# Side-chain edits in a minibinder against a dinitrogenase iron-molybdenum cofactor biosynthesis domain-containing protein

Target, from Phycisphaerales: MLLRIAIPTVDGQFSPHFGKCDGLYICEFNPQTRVVVNPRIVTRPAHTKLHDLGHMLLELSVDMVLGGGMNPNTVANLESVGIDCCLGMSGKTPLDVLHNYDHNPDQERSNICPGVQNPNYQCKYDC

Starting binder, 63 residues: NSRRLLRAERVGLVRIVLSEMREGGRVFYRLVVVDIRTMDPPTTDMPSRAEAEAAFDRVLAAQ

Predicted complex (target, then binder):
């Protein structure tokens, strides 16, 4: 099965904060063969809001986001439309992040947004 | 609680997603059928993977 993966970036490097990205690394990944197909960066349009990033992911037919932190409301919205959010990821490049995911895809990971453990907490930035 | 993506297909404007859900010790399977222009698509939860896989195949074939 080919999965369309999105990984948030800033200047082509992994962005631990989803809402701060200036682009998305997009690829199709086959977890059986470990082959990455059509790697590309899709630029975030200037002044797009966090809500609009969610619409962008849906229009790109993304199956899974590999991220560090993400606003919990954004996580809920993406998951409601069948976009899986694997959070708590780390790495320098998007490919590093993908390889770390693939090494242990069932690993339990936690959203690094400070508000995840406290529902009254608002992230300082759009995570 | 966890979710794991099992299958995803796109046919035209429709994306079909099957996930394994684990909530409160319960395991079930969620089928999401979405027009890529909407953020509120219908979902169906089923207790067995075999039923969920069959439902996925029926929706895919209907496209």
């Amino acid at each position: 099965m080919l999965l369309r993966i999105a990984i948030p970036t800033v200047d082509g490097q992994f962005s631990p904060h989803f809402g701060k990205c200036d682009g998305l690394y997009i690829c199709e990944f086959n977890p059986q063969t470990r082959v990455v197909v059509n790697p590309r960066i899709v630029t975030r349009p200037a002044h797009t809001k966090l809500h609009d990033l969610g619409h962008m992911l849906l229009e790109l037919s993304v199956d899974m986001v590999l991220g560090g932190g993400m606003n919990p409301n954004t996580v809920a919205n993406l998951e409601s439309v069948g976009i899986d959010c694997c959070l708590g990821m780390s790495g320098k490049t998007p490919l590093d992040v993908l390889h770390n995911y693939d090494h242990n895809p069932d690993q339990e990971r936690s959203n690094i947004c400070p508000g995840v453990q406290n529902p009254n907490y608002q992230c300082k930035y759009d995570c | 609680n966890s979710r794991r993506l099992l299958r995803a297909e796109r046919v035209g404007l429709v994306r079909i997603v099957l996930s394994e859900m684990r909530e409160g010790g319960r395991v079930f399977y969620r089928l999401v059928v979405v027009d890529i222009r909407t953020m509120d698509p219908p979902t169906t939860d089923m207790p067995s993977r075999a039923e969920a896989e069959a439902a996925f195949d029926r929706v895919l074939a209907a496209q």

The site on the target comprises helical residues (including His55, Leu58, Glu59, Glu79 and Val81), strand residues Leu3 and Asp84, and loop residues such as Met1, Ser61, Asp63 and Gly82. The binder approaches it with four strands. Each trial makes one edit to the baseline, the best design so far. All structures and outcomes are computed, and none has been checked by experiment.

## Trial 1: L5K

Leu5, in the binder's first strand, rests against the target's Leu3 and Asp63. The predicted affinity conferred by L5K exceeds that of the starting design, and the variant becomes the baseline.

Lys5 lies along the target's Met1 and Asp63, hydrogen-bonds to the backbone of Asp63 and Gly82, and forms a salt bridge with Asp84. Binder Val34 also gains contact with target Leu58, while binder Met39 leaves target Asn77. Lysine probably suits this acidic patch because it adds a charged hydrogen-bond donor on a long, flexible stem.

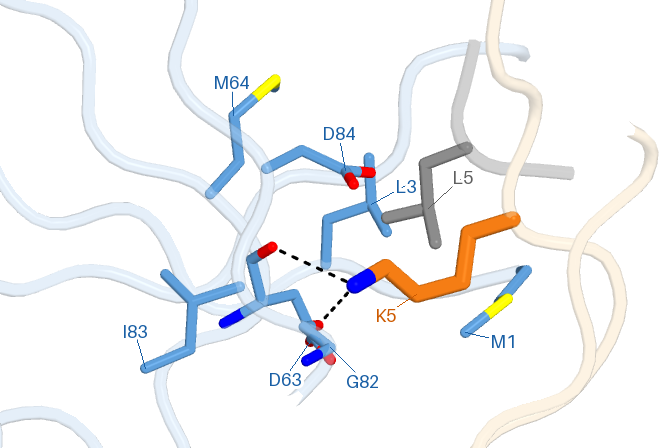
L5K, with the old side chain in gray, the new one in orange and target residues, including Asp63, Gly82 and Asp84, in blue. These views use one predicted model apiece and draw its polar contacts as dashes; some don't hold up in repeat predictions, and the text doesn't count them.

## Trial 2: A8W

Ala8, in the binder's first strand, only grazes the target's Met1 and Asp63. After A8W, the binder is predicted to bind far more loosely, and the edit is dropped.

No reliable placement on the target emerges. The indole ring may be too large for a spot that accommodates a methyl group.

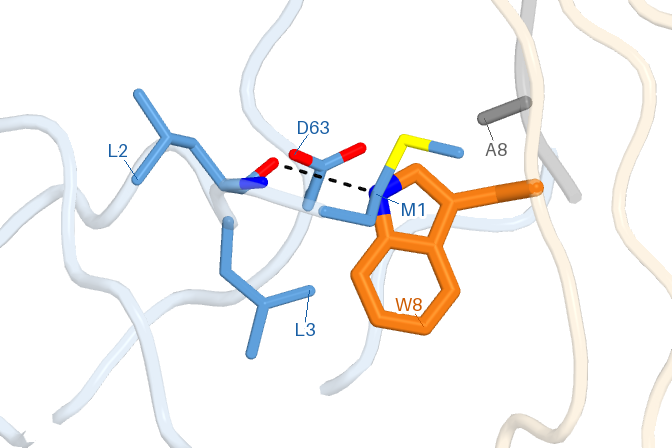
A8W with target Met1, Leu2, Leu3 and Asp63.

## Trial 3: K5P

K5P replaces the binder's lysine that links the target's Asp63, Gly82 and Asp84. The variant is expected to bind much less strongly than the baseline, so Lys5 stays.

The arrangement of the complex becomes uncertain. Proline cannot supply lysine's charge or hydrogen bonds, and its constrained backbone, which lacks an amide hydrogen, may also distort the strand.

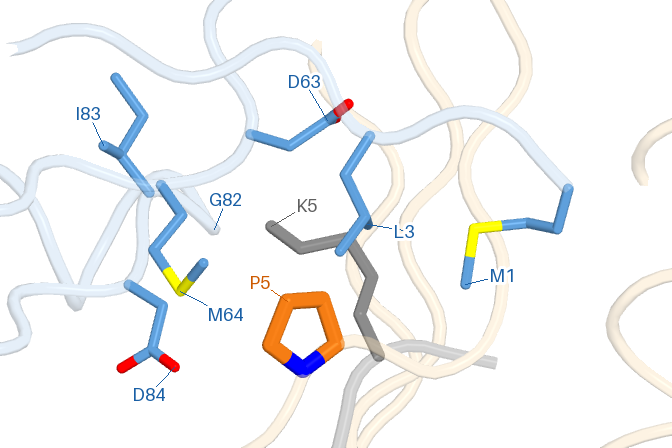
K5P with target residues including Asp63, Gly82 and Asp84.

## Trial 4: V34F

Val34, in the binder's third strand, sits against the target's Leu58 and Val81. Following V34F, modelled binding is far weaker, and the baseline stands.

The variant has no well-defined bound position. Phenylalanine keeps the nonpolar character, so its bulk is the likelier problem.

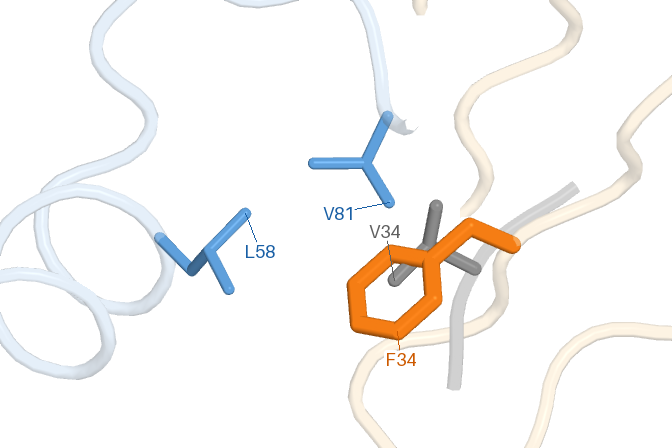
V34F with target Leu58 and Val81.

## Trial 5: V17Q

Val17, in the binder's second strand, lies over the target's Gly82. Predicted binding after V17Q deteriorates, and valine is kept.

Gln17 retains the contact and adds a hydrogen bond to the Gly82 backbone. However, binder Lys5 gives up its links to target Asp84 and the Asp63 and Gly82 backbone, engaging the Leu2 backbone and Asp63 side chain instead. The new bond appears not to repay this rearrangement.

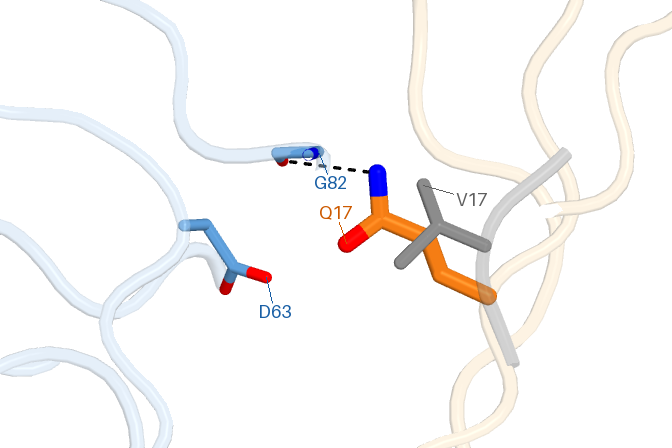
V17Q with target Asp63 and Gly82.

## Trial 6: R3Y

Here R3Y is examined, at a first-strand binder arginine that forms salt bridges with the target's Glu79 and Asp84. Computed binding is greatly diminished, and the edit is discarded.

The variant cannot be placed on the target with confidence. A rigid, neutral ring is presumably a poor substitute for a cation between two carboxylates.

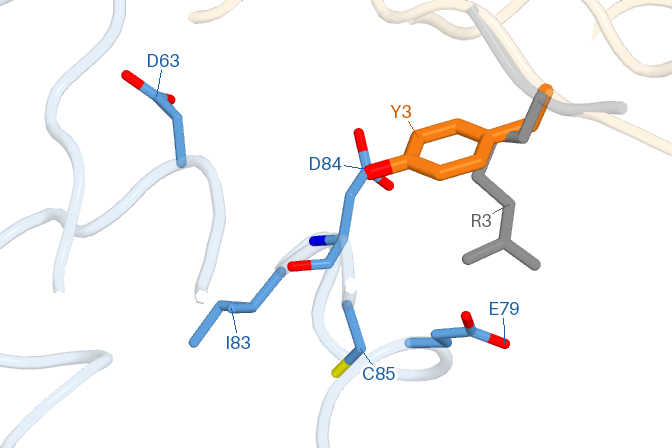
R3Y, with the variant laid onto the earlier design's pose, beside target residues including Glu79 and Asp84.

## Trial 7: L13N

Leu13 lies in a binder loop and has no persistent contact with the target. The predicted affinity conferred by L13N exceeds that of the baseline, so the edit joins L5K in the new baseline.

Asn13 also stays clear of the target, leaving the gain unexplained by contacts. Asparagine often suits turns and might favor the loop's shape.

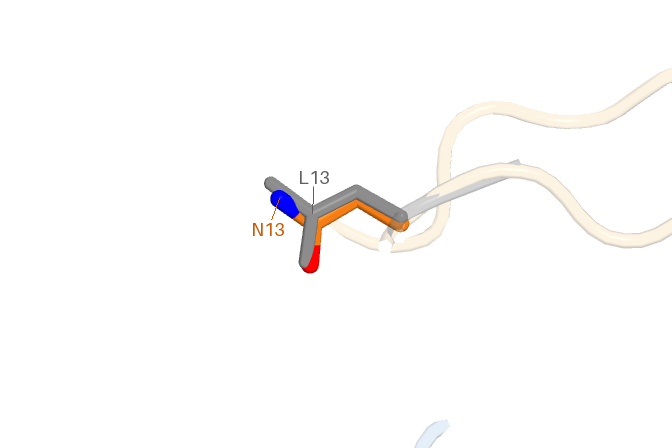
L13N, with no target residue near enough to be drawn.

## Trial 8: R3Q

R3Q replaces the binder's arginine that pairs with the target's Glu79 and Asp84. After this edit, the binder is predicted to bind more loosely, and Arg3 remains.

Gln3 touches and hydrogen-bonds to Asp84, but both salt bridges and the Glu79 contact are gone. A neutral amide seems to replace only part of what arginine provides.

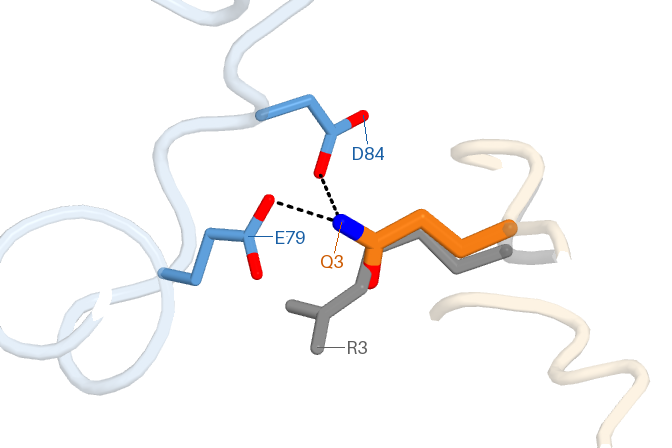
R3Q with target Glu79 and Asp84.

## Trial 9: L6Y

Leu6, in the binder's first strand, just brushes the target's Met1. The L6Y variant is predicted to bind much less strongly than the baseline and is set aside.

Tyr6 makes equally little contact. Elsewhere, binder Arg3 loses its salt bridge to target Glu79, binder Lys5 switches its salt bridge from target Asp84 to Asp63, and binder Val17 leaves target Gly82. The cost therefore looks indirect, perhaps through a shift in how the strand sits.

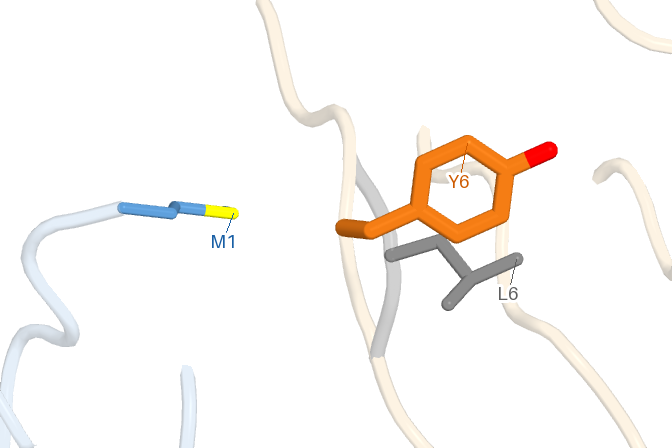
L6Y with target Met1.

## Trial 10: D40K

Asp40, in the binder's fourth strand, makes no lasting contact with the target. Following D40K, the binder is expected to bind more weakly, so the baseline is unchanged.

Lys40 finds no steady partner on the target either, and the contacts do not account for the loss. Added positive charge is evidently not favored everywhere, despite the acidic site.

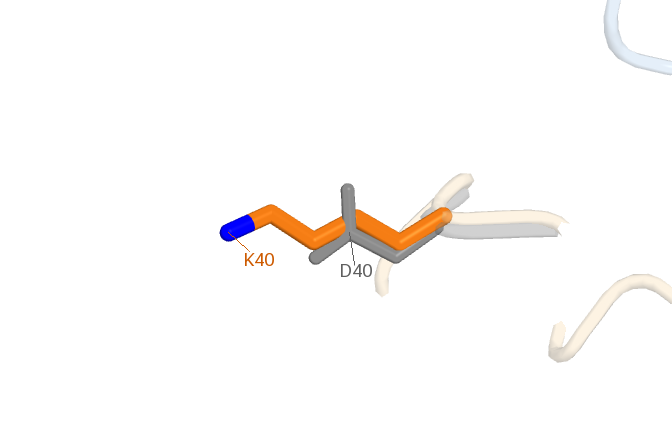
D40K, with no target residue in drawing range.

## Trial 11: R3F

R3F puts phenylalanine in place of the binder's arginine that bridges the target's Glu79 and Asp84. Modelled binding deteriorates sharply, and the edit is not kept.

Phe3 settles against the target's Leu3, Asp63, Met64 and Asp84, with no salt bridges. Binder Lys5 trades its bonds to target Gly82 and Asp84 for ones to Leu2 and Asp63, and binder Arg10 loses its hydrogen bond to target Ser61. The ring's broader contact apparently cannot make up for the disrupted polar network.

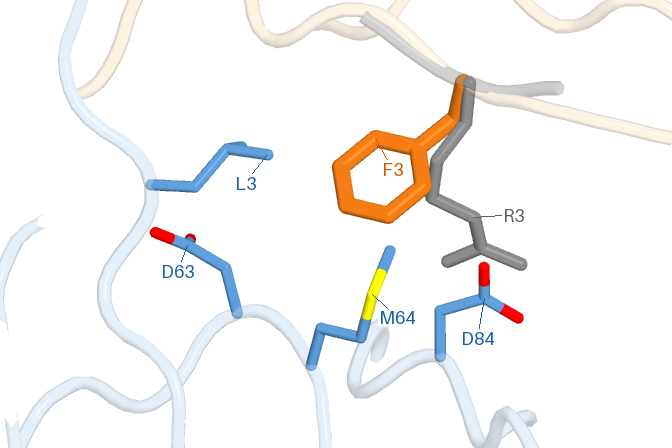
R3F, with the old binder laid onto the new pose, beside target Leu3, Asp63, Met64 and Asp84.

## Trial 12: V34A

V34A shortens the binder's valine that meets the target's Leu58 and Val81. Predicted binding is strongly diminished, and Val34 is retained.

Ala34 still reaches Val81 but not Leu58, while binder Met39 regains contact with target Asn77. Taken with V34F, this suggests a close fit that alanine underfills and phenylalanine overfills.

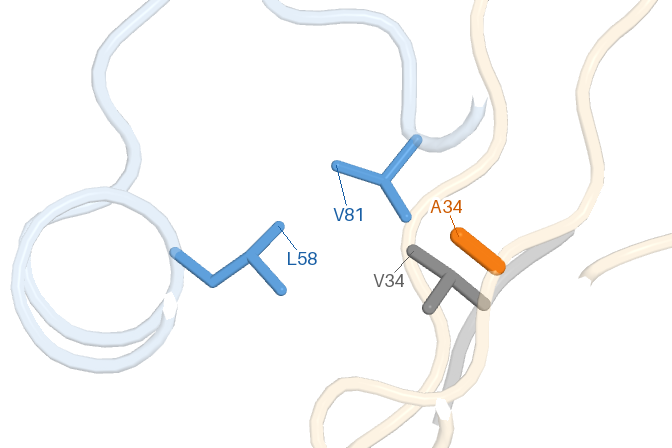
V34A with target Leu58 and Val81.

## Trial 13: P42V

Pro42, in the binder's fourth strand, has no stable contact with the target. The computed affinity conferred by P42V far exceeds that of the baseline, and the edit is carried forward with L5K and L13N.

Val42 makes no steady contact either, and binder Arg10 loses its hydrogen bond to target Ser61, so the contacts do not explain the gain. Valine favors strands and restores a backbone amide hydrogen, which may steady the segment holding the binder's interface residues Met39 and Pro41.

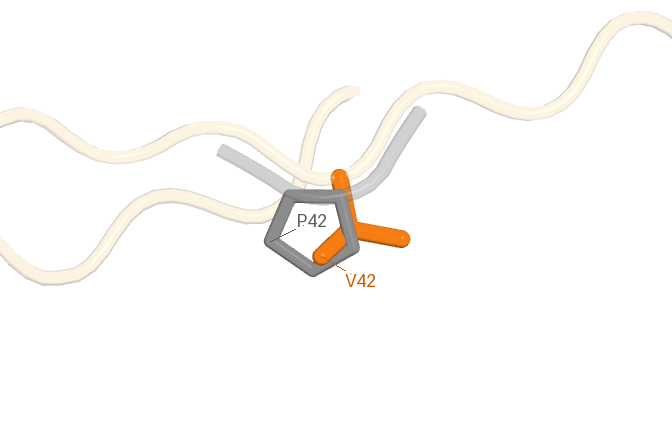
P42V, with no target residue close enough to appear.

## Trial 14: I36R

Ile36, in a binder loop, nestles against the target's Leu58 and Glu59 and hydrogen-bonds through its own backbone to target His55. After I36R, the binder is expected to bind more loosely, and isoleucine stays.

Arg36 keeps the backbone bond and forms a salt bridge with Glu59, but the snug fit against Leu58 and Glu59 is lost. Nonpolar packing seems worth more here than an extra ion pair.

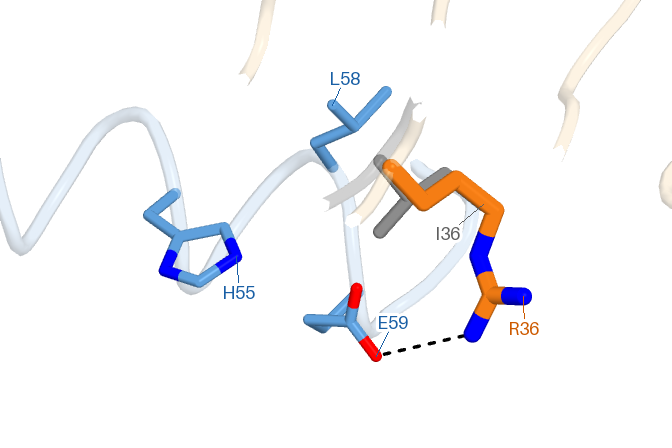
I36R with target His55, Leu58 and Glu59.

## Trial 15: T43Q

Thr43, in the binder's fourth strand, makes marginal contact with the target's Ser80. The T43Q variant is predicted to bind about as strongly as the baseline, which stays in place.

Gln43 has no persistent contact with the target. The original touch probably contributes little.

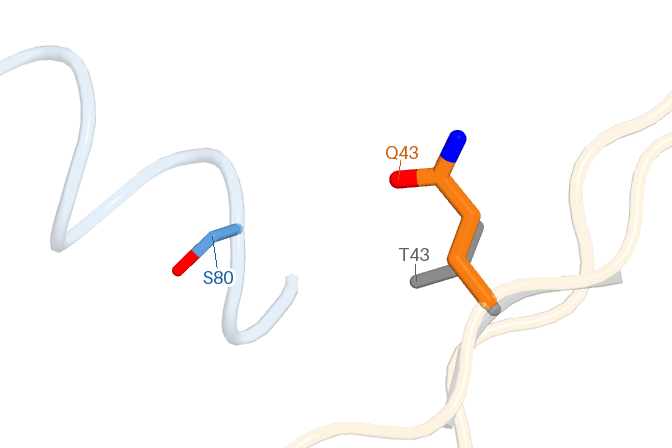
T43Q with target Ser80.

## Trial 16: R15V

Arg15, in the binder's second strand, leans on the target's Ser61 and forms a salt bridge with Asp63. Following R15V, computed binding is far weaker, and the edit is rejected.

No dependable binding geometry is found. Although valine suits a strand, it lacks the reach and charge to pair with Asp63, which probably explains the loss.

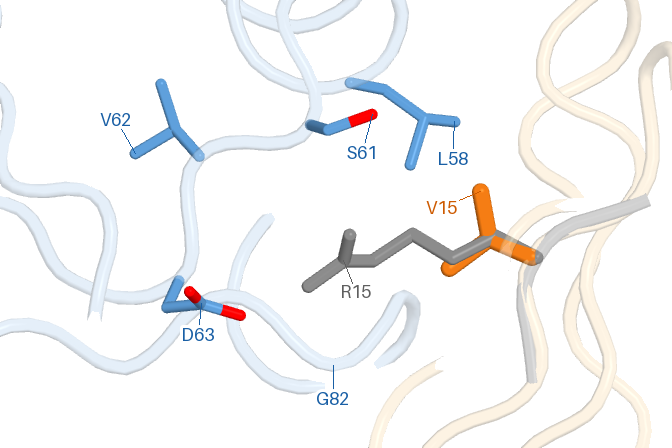
R15V, with the variant laid onto the earlier design's pose, beside target residues including Ser61 and Asp63.

## Trial 17: R3K

R3K substitutes lysine for the binder's arginine that contacts the target's Glu79 and Asp84. Predicted binding remains comparable, and the baseline keeps Arg3.

Lys3 preserves both salt bridges, though it packs less closely. Since glutamine, tyrosine and phenylalanine all fare worse, positive charge appears to be the main requirement at this position.

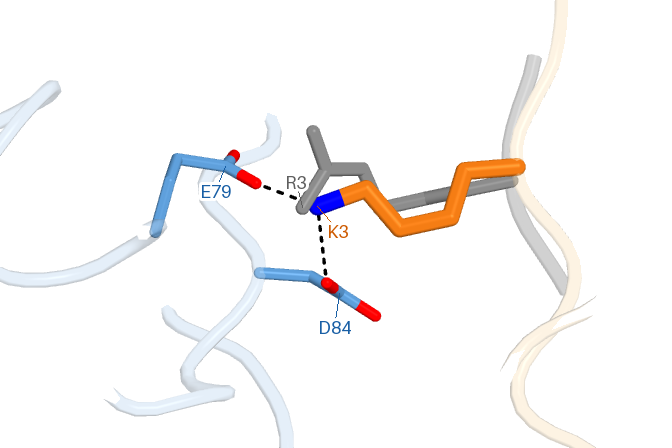
R3K with target Glu79 and Asp84.

## The best design and what the target favors

The best design carries L5K, L13N and P42V. Its interface is modelled with confidence, and it is predicted to bind far better than the starting design.

Final binder: NSRRKLRAERVGNVRIVLSEMREGGRVFYRLVVVDIRTMDPVTTDMPSRAEAEAAFDRVLAAQ

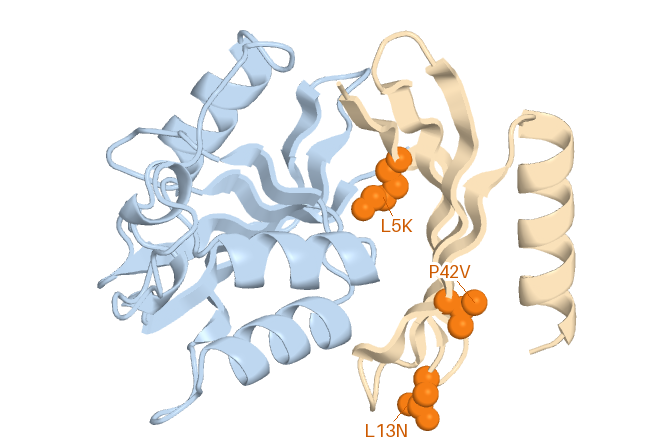
The whole final complex, with the target in pale blue, the binder in pale orange and the side chains that differ from the start as orange spheres.

The predictions favor long, positively charged side chains facing the target's acidic residues. Binder position 3 takes arginine or lysine for Glu79 and Asp84, position 5 takes lysine for Asp84 and the backbone of Asp63 and Gly82, and position 15 takes arginine for Asp63. Binder Arg10 also pairs with target Glu59 in the final model, though it is not varied here.

Around the target's Leu58, Val81 and Gly82, the predictions favor closely fitting aliphatic side chains: valine at binder positions 17 and 34, and isoleucine at 36. The binder's Val32, Met39 and Pro41 extend this surface but are untested. Away from the interface, Asn13 and especially Val42 are preferred, possibly because they support the fold.

The predictions disfavor removing the charge at binder positions 3, 5 or 15, placing aromatic rings at 3, 6, 8 or 34, shrinking Val34, and reversing the charge at 40. They also disfavor new polar bonds that displace existing packing or salt bridges, as at positions 17 and 36.